# Mutations at the Interface of a Computed Minibinder for a DUF4426 Domain Protein

## The target and its site

The target was a DUF4426 domain-containing protein from a Gammaproteobacteria bacterium; the sequence used may be one domain of it. The binder was a 90-residue helical minibinder. Every structure and every effect on binding reported here came from computation, and none was measured in a laboratory.

Target sequence: MKHFVWISLLYSSQVYCQQVQNWKDYDIHYSTFSSKLIPVDVATAHNIVRAENRIIINVSIRKKEVPVSAEIRGTAFNLLSQEIELTFTEVREQQAIYYIASQIVNEKDTVSLQIFIKPKPEKDTYKLEFTRQYY

Starting binder sequence: GRSLFRFFFRRFARAARRAGIDVKPVRRFFRFAESVLRSRDERARRFLRREFERLQRRLRRGGKKPRKRAYRLLFLFFLFFIEILQERAQ

Folding the sequences together gives this model.
Amino acid sequence: MKHFVWISLLYSSQVYCQQVQNWKDYDIHYSTFSSKLIPVDVATAHNIVRAENRIIINVSIRKKEVPVSAEIRGTAFNLLSQEIELTFTEVREQQAIYYIASQIVNEKDTVSLQIFIKPKPEKDTYKLEFTRQYY
Amino acid sequence: GRSLFRFFFRRFARAARRAGIDVKPVRRFFRFAESVLRSRDERARRFLRREFERLQRRLRRGGKKPRKRAYRLLFLFFLFFIEILQERAQ
């Protein structure tokens, strides 16, 4: 009984906020994952380095389920407040548009991400901020 | 979600036909992937990942140099698949 409650509290403390941000009529989907999850042949074809200490940052913008292209730039900050510029590459095929950046992360580090997203033809820029911990 | 899922199925099926590859494994994969969307089963996730790797190899076994579009479609679907899994893990 108490183990079940304790496990539930652990899941609650690890509840991740939205991986979708709503801004105006846009849904901004974002995620991070290990670069080693990308199949080898796919990573090679897209010039992505697979490594234990390298994550992928993915952003996809949609307006009412329709993908939207955008100007995207960003910065990563580690625990030492060192700034690293993120370079986003567009991967697109008709109705699917994703923006991908790669970032080195240190063991037991916290990485803060600041991503600026300007969907076309918007005049305004949305600031997406989030933090990830790596063990 | 569902419309993008249908888009990927149609694109992969078209790619398989152009490569001379049987469409049945593609259809089975996408039906199973749709089932995983309705489930939180960890075994189903591992099985789906293995099935995706098998599908990738079949597209490569077409005997011809892989087209950039095929790898782009594989990458786009992979990104979509991760998105779904992470959203459902909330």

The target site combined a helix (L37 to H46), several strands and the loops beside them. Much of it was greasy, with I38, V42, V91 and I100 near its center, while the acids D41 and E93 offered negative charge. Helix 4 of the binder covered most of this surface, and helices 1 and 3 touched its edges. Each mutant was compared with the parent sequence, meaning the best design so far, and replaced it only if ranked higher.

## Helix 4 across the greasy center

The first mutation was F75M. In the parent sequence, binder F75 sat mid-helix 4 and packed on target I38, V42, H46, I48, V91 and I100. Honestly, the F75M mutant looked like a large step backward in predicted binding, and the parent sequence stayed. The model gave no reliable placement for M75. A flexible methionine probably fills this pocket less well than a flat aromatic ring.

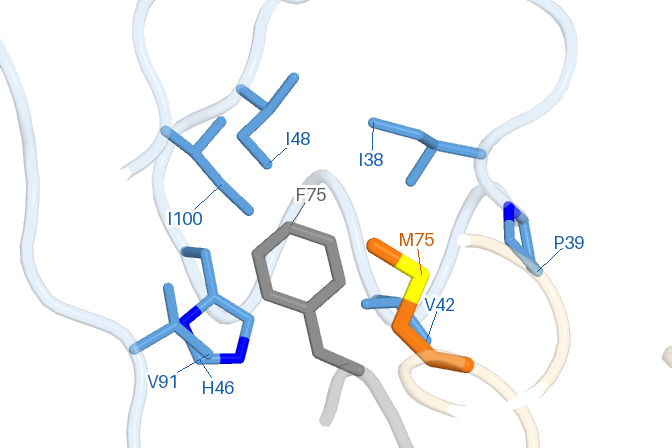
Close-up of F75M, with the old side chain gray, the new one orange, and target residues including I38, V42, H46, V91 and I100 blue. Dashes in these pictures mark polar contacts in a single prediction; only those that persist from model to model count as bonds in the text.

Q86E lay near the end of helix 4, where binder Q86 hydrogen-bonded to the backbone of target T32. Benchmarked against the parent sequence, the mutant was predicted to bind less well, a plain loss, and was not kept. E86 made only slight contact with S31 and T32. Trading a neutral amide for a negative charge may have cost the hydrogen bond.

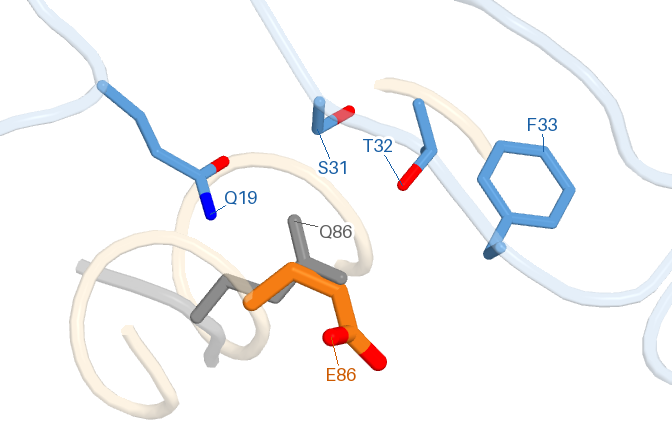
Close-up of Q86E with target residues Q19, S31, T32 and F33.

The next mutant was G1K/R72K/F75Y/E83Q. Binder G1 lay in a loop, close to E65 but hardly in contact. R72 packed on V91, hydrogen-bonded to the backbone of R92 and formed a salt bridge with E93. F75 filled the greasy center, and E83 hydrogen-bonded to H29 and Y98 and paired with target R62. The mutant was predicted to bind far less strongly than the parent sequence, which was retained. No trustworthy pose emerged, and the four mutations cannot be separated. One possible contributor is the tyrosine hydroxyl, a polar group placed among greasy residues.

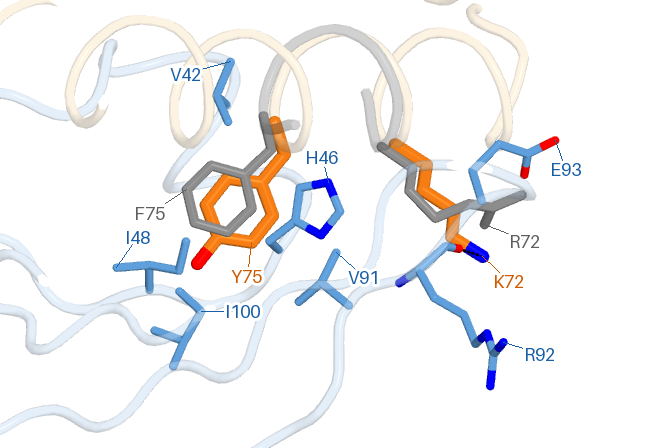
Close-up of F75Y and R72K with target residues including V42, H46, V91, E93 and I100.

Y71F/R72I/L74E/L76F changed four neighbors on helix 4. Binder Y71 packed on D41, V42 and A45, R72 held E93, L74 packed on V42, and L76 packed on V91, R92, E93, A96 and Y98. Predicted binding with this combination worsened greatly, so the parent sequence stood. None of the new side chains was placed with confidence. A plausible factor is the charge that L74E brought toward V42, though no single mutation can be blamed.

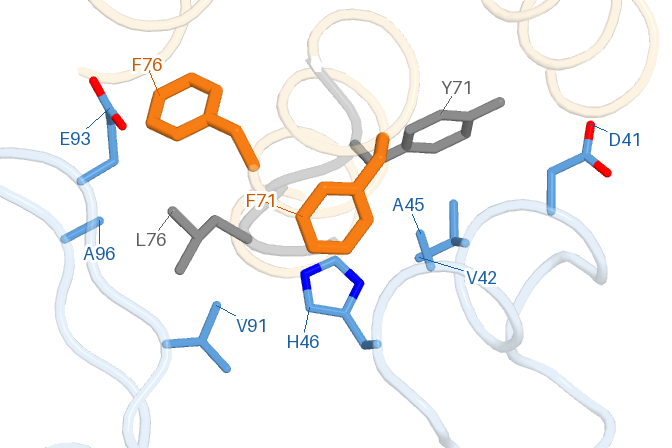
Close-up of L76F and Y71F, laid onto the earlier design's pose, with target residues including D41, V42, V91, E93 and A96.

L76D altered position 76 alone, replacing the leucine that packed on V91, R92, E93, A96 and Y98. The predicted interaction between the target and this mutant suffered badly, and the mutation was dropped. D76 had no dependable position. A short, charged side chain is likely a poor substitute for leucine against V91 and A96.

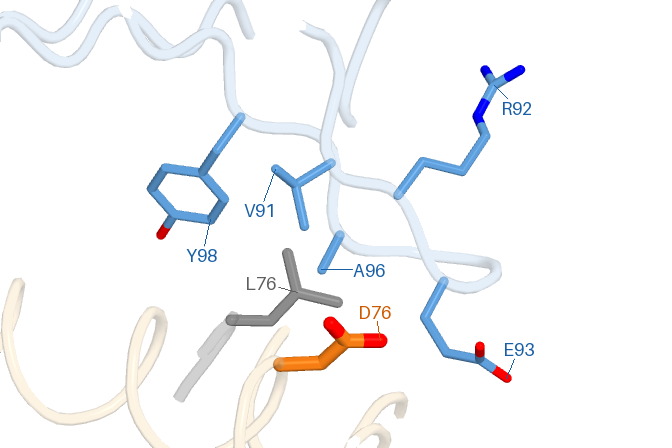
Close-up of L76D, laid onto the earlier design's pose, with target residues V91, R92, E93, A96 and Y98.

G1Q/F7L/Y71F/F75Y spanned both ends of the interface. Binder G1 had minimal contact with E65, while F7, on helix 1, packed on E93, Q94 and Q95. Y71 packed on D41, V42 and A45, and F75 on the greasy center. Honestly, the mutant looked like a large step backward by prediction, leaving the parent sequence unchanged. The model could not settle the complex. F75Y may have contributed through its added polarity, but the combination does not isolate it.

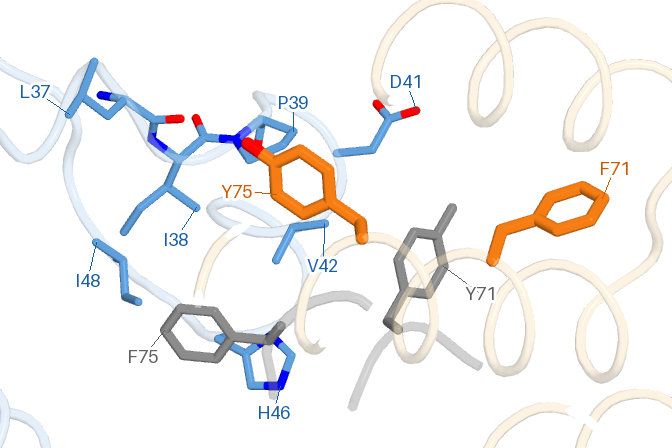
Close-up of F75Y and Y71F, laid onto the earlier design's pose, with target residues including I38, P39, D41, V42 and H46.

L76Q placed a neutral, polar side chain where L76 had packed on V91, R92, E93, A96 and Y98. Benchmarked against the parent sequence, it was predicted to bind far less well and was set aside. Q76 lacked a credible pose. Since glutamine has no charge, polarity alone may be enough to disturb this contact.

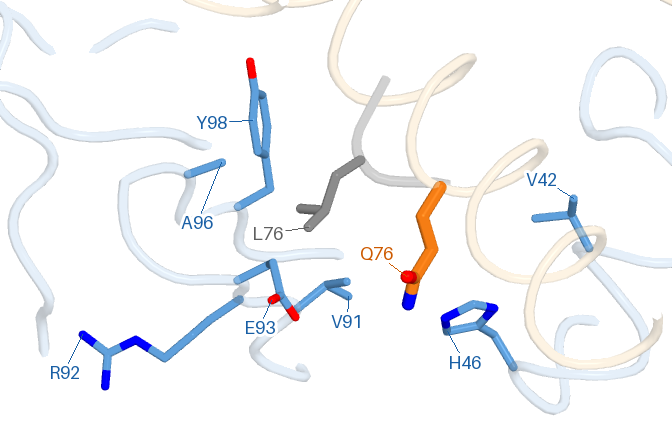
Close-up of L76Q, laid onto the earlier design's pose, with target residues including V91, R92, E93, A96 and Y98.

## Helix 1, position 83 and the helix 3 edge

R11H changed helix 1, where binder R11 formed a salt bridge with target E93. The mutant was predicted to bind about as strongly as the parent sequence, which was kept. The pose shifted: H11 hydrogen-bonded to Q94 instead, and binder E87 now packed on V20. The new hydrogen bond may have offset the lost salt bridge.

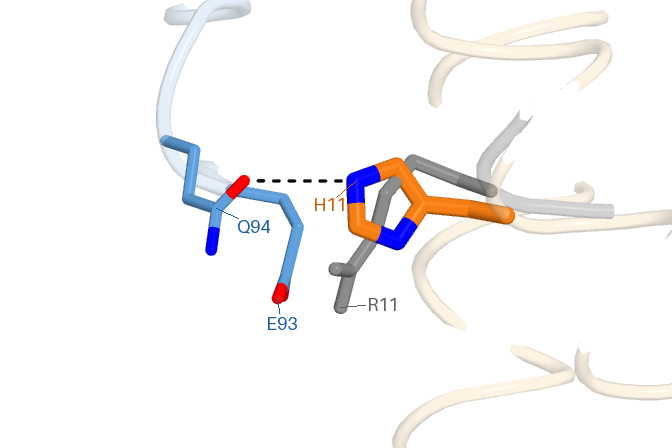
Close-up of R11H with target residues E93 and Q94.

E83A shortened a helix 4 side chain that hydrogen-bonded to H29 and Y98, packed on H29 and formed a salt bridge with target R62. Predicted binding with E83A worsened greatly, and E83 remained. No firm pose was found for A83. Alanine cannot make side-chain hydrogen bonds or a salt bridge, which probably explains much of the loss.

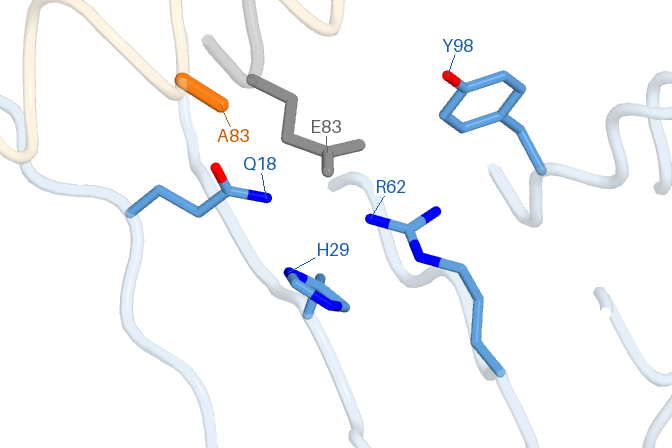
Close-up of E83A with target residues Q18, H29, R62 and Y98.

L76I exchanged one greasy side chain for another of equal size but different branching. L76 packed on V91, R92, E93, A96 and Y98. The predicted interaction was essentially unaffected, and the parent sequence carried on. I76 kept every one of those contacts except A96, consistent with a need for greasy bulk here.

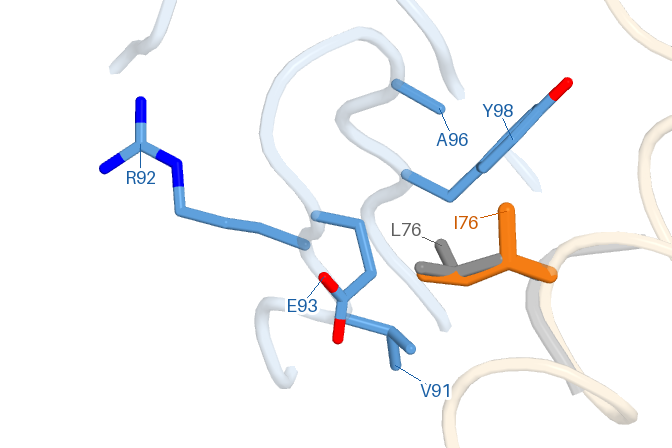
Close-up of L76I with target residues V91, R92, E93, A96 and Y98.

F52V reduced a helix 3 side chain that packed on target P39. Honestly, the mutant looked like a wash in predicted binding, so F52 was kept. V52 still packed on P39. Elsewhere, binder Q56 packed on D41 and hydrogen-bonded to the backbone of V42, and E87 packed on V20. The surviving greasy contact with P39 may be why the smaller side chain was tolerated.

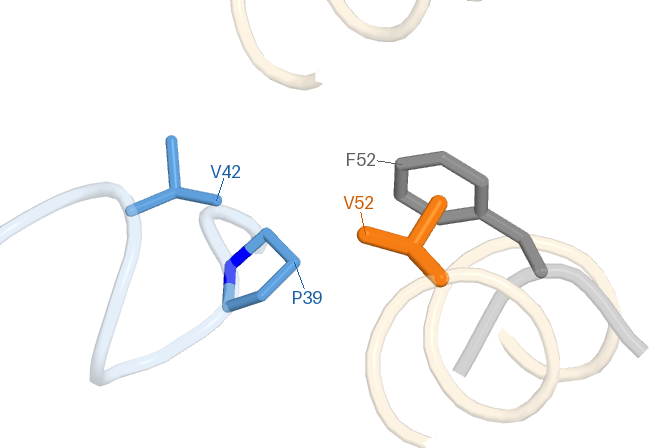
Close-up of F52V with target residues P39 and V42.

## Helix 4 from position 71 to position 87

L76E put a longer acid at position 76, in place of the leucine on V91, R92, E93, A96 and Y98. Benchmarked against the parent sequence, the mutant ranked far lower for predicted binding and was discarded. The model offered no convincing position for E76. A charged group probably suits the greasy part of this surface poorly, and target E93 is also negative.

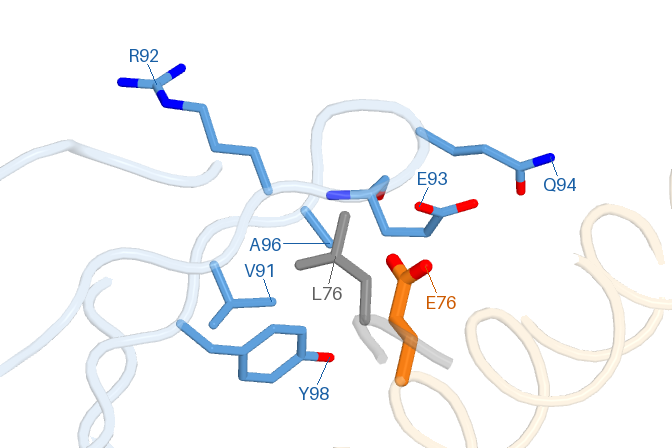
Close-up of L76E with target residues including V91, R92, E93, A96 and Y98.

Y71K/L79G/F80V/E87R came next. Binder Y71 packed on D41, V42 and A45, and L79 on F33, Y98 and I100, while F80 and E87 made only marginal contact with Y98 and V20. The mutant was predicted to bind far less strongly than the parent sequence, which stayed in place. Its pose was unreliable. L79G removed an entire greasy side chain, a likely contributor, but the four effects remain tangled.

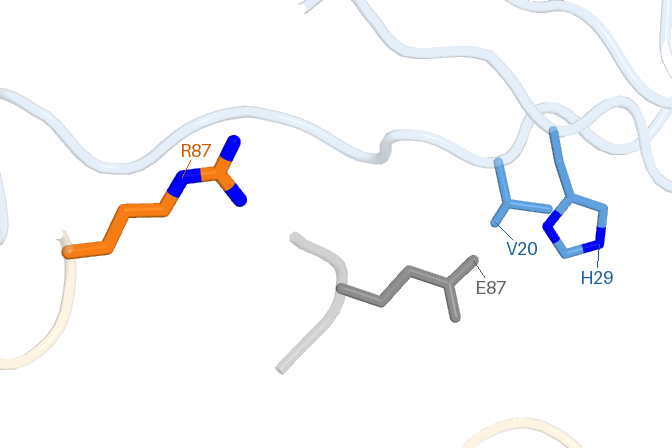
Close-up of E87R, laid onto the earlier design's pose, with target residues V20 and H29.

L79Y changed that leucine by itself, at the contact with F33, Y98 and I100. Predicted binding with L79Y worsened greatly, and the mutation was not carried forward. Y79 could not be placed confidently. Tyrosine is larger than leucine and carries a polar hydroxyl, so it may not fit the space.

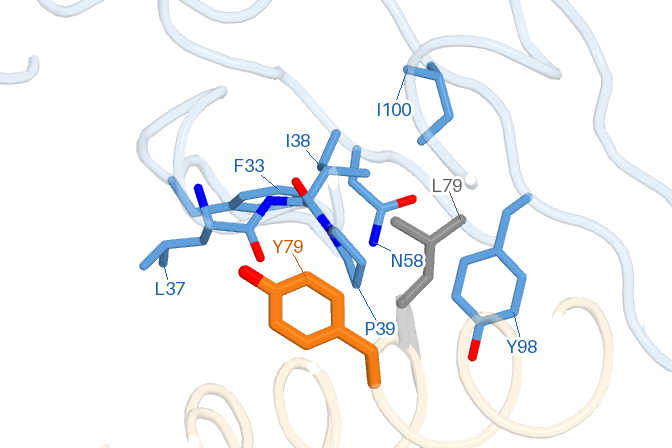
Close-up of L79Y, laid onto the earlier design's pose, with target residues including F33, I38, Y98 and I100.

R72K/L74F/F75Y/E83K joined four helix 4 mutations. R72 held V91, E93 and the backbone of R92, L74 packed on V42, F75 occupied the greasy center, and E83 engaged H29, Y98 and R62. The predicted interaction suffered severely, and the parent sequence remained. No pose could be trusted. E83K reversed a charge beside target R62, where repulsion is plausible, though its share cannot be isolated.

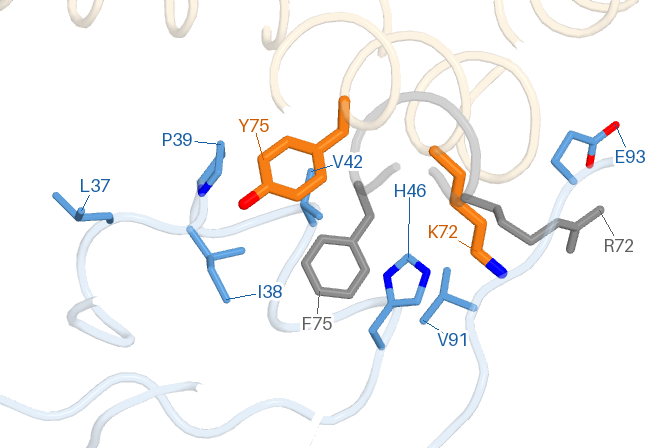
Close-up of F75Y and R72K, laid onto the earlier design's pose, with target residues including I38, V42, H46, V91 and E93.

E83H replaced the glutamate that hydrogen-bonded to H29 and Y98, packed on H29 and paired with R62. Honestly, the mutant looked like an improvement in predicted binding, and it became the new parent sequence. H83 packed on Q19 and H29 and hydrogen-bonded to the backbone of Q19. Elsewhere, Q56 packed on D41, R72 on E93 and L79 on N58, while Y71 lost V42. Histidine can both pack and hydrogen-bond, which may compensate for the lost salt bridge.

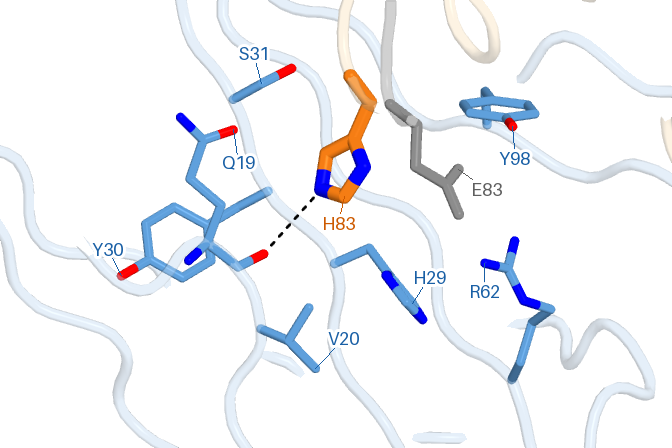
Close-up of E83H with target residues including Q19, H29, R62 and Y98.

## Helix 3 and the helix 1 edge

Q56A was made in the E83H background. There, binder Q56, on helix 3, packed on P39 and D41 and hydrogen-bonded to the backbone of D41 and V42. Benchmarked against the parent sequence, the mutant ranked far higher for predicted binding and was carried forward. A56 itself had only faint contact with P39, D41 and V42. Nearby, R49 packed on L37, and E53 packed on P39 and hydrogen-bonded to the backbone of V40. R60 lost its packing on D41, L79 lost N58, and H83 lost its bond to the Q19 backbone. The smaller alanine may have let its neighbors settle closer, but the contacts do not fully explain so large a gain.

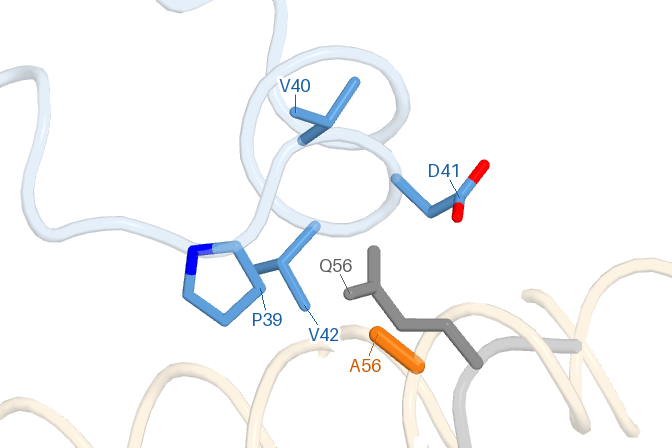
Close-up of Q56A with target residues P39, V40, D41 and V42.

F7Y/R49A/R72H/A89L built on that sequence. F7 packed on E93, Q94 and Q95, R49 on L37, and R72 on V91 and E93 with a salt bridge to E93; A89 had no steady target contact. The mutant was predicted to bind more strongly than the parent sequence, a plain gain, and replaced it. Y7 packed on E93 and Q95 and hydrogen-bonded to E93 and to the backbone of Q94 and Q95. H72 hydrogen-bonded to the backbone of R92, while A49 and L89 had no steady contact. R60 regained packing on D41, Q86 hydrogen-bonded to Q19, and L76 lost R92. The tyrosine hydroxyl plausibly helped at this polar edge, but the gain belongs to the combination.

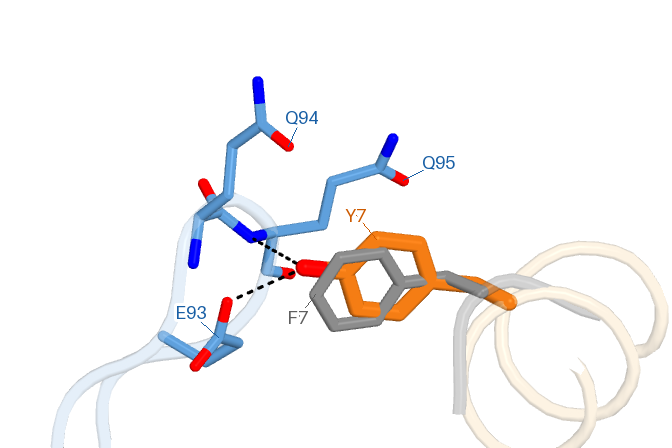
Close-up of F7Y with target residues E93, Q94 and Q95.

## The final sequence

The overall best design carried F7Y/R49A/Q56A/R72H/E83H/A89L, and its predicted advantage over the starting sequence was large.

Final binder sequence: GRSLFRYFFRRFARAARRAGIDVKPVRRFFRFAESVLRSRDERARRFLAREFERLARRLRRGGKKPRKRAYHLLFLFFLFFIHILQERLQ

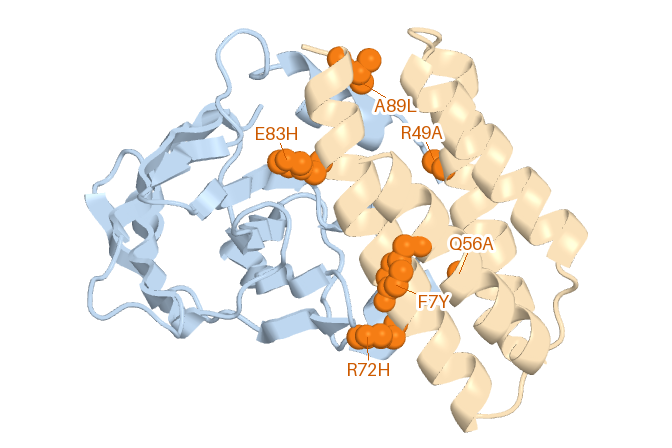
The whole final complex, with the target pale blue, the binder pale orange, and the side chains that differ from the start shown as orange spheres.

## What this target wants from a binder

The predictions favor a greasy helix 4 over the center of the site. Position 75 favors phenylalanine: methionine alone was predicted to be far worse, and tyrosine appeared only in combinations that fell. Position 76 favors leucine or isoleucine, since aspartate, glutamate and glutamine each brought a large predicted loss. Position 79 favors leucine over tyrosine.

The rim favors polar side chains matched to their surroundings. At position 83, near target Q19 and H29, histidine was predicted to beat glutamate, and alanine to fall far behind. Position 86 favors neutral glutamine over glutamate, beside T32. Position 11 seems flexible, with arginine and histidine about equal. Tyrosine at position 7 and histidine at position 72 look promising near E93 and R92, but they were never tested apart.

On helix 3, the predictions favor a small alanine at position 56 and a greasy residue at position 52 against P39, where phenylalanine and valine ranked about the same. The clearest thing to avoid is a polar or charged side chain at position 76, in the greasy center. Losing a contact is not always harmful, however: Q56A gave up its own hydrogen bonds and was still predicted to bind much better.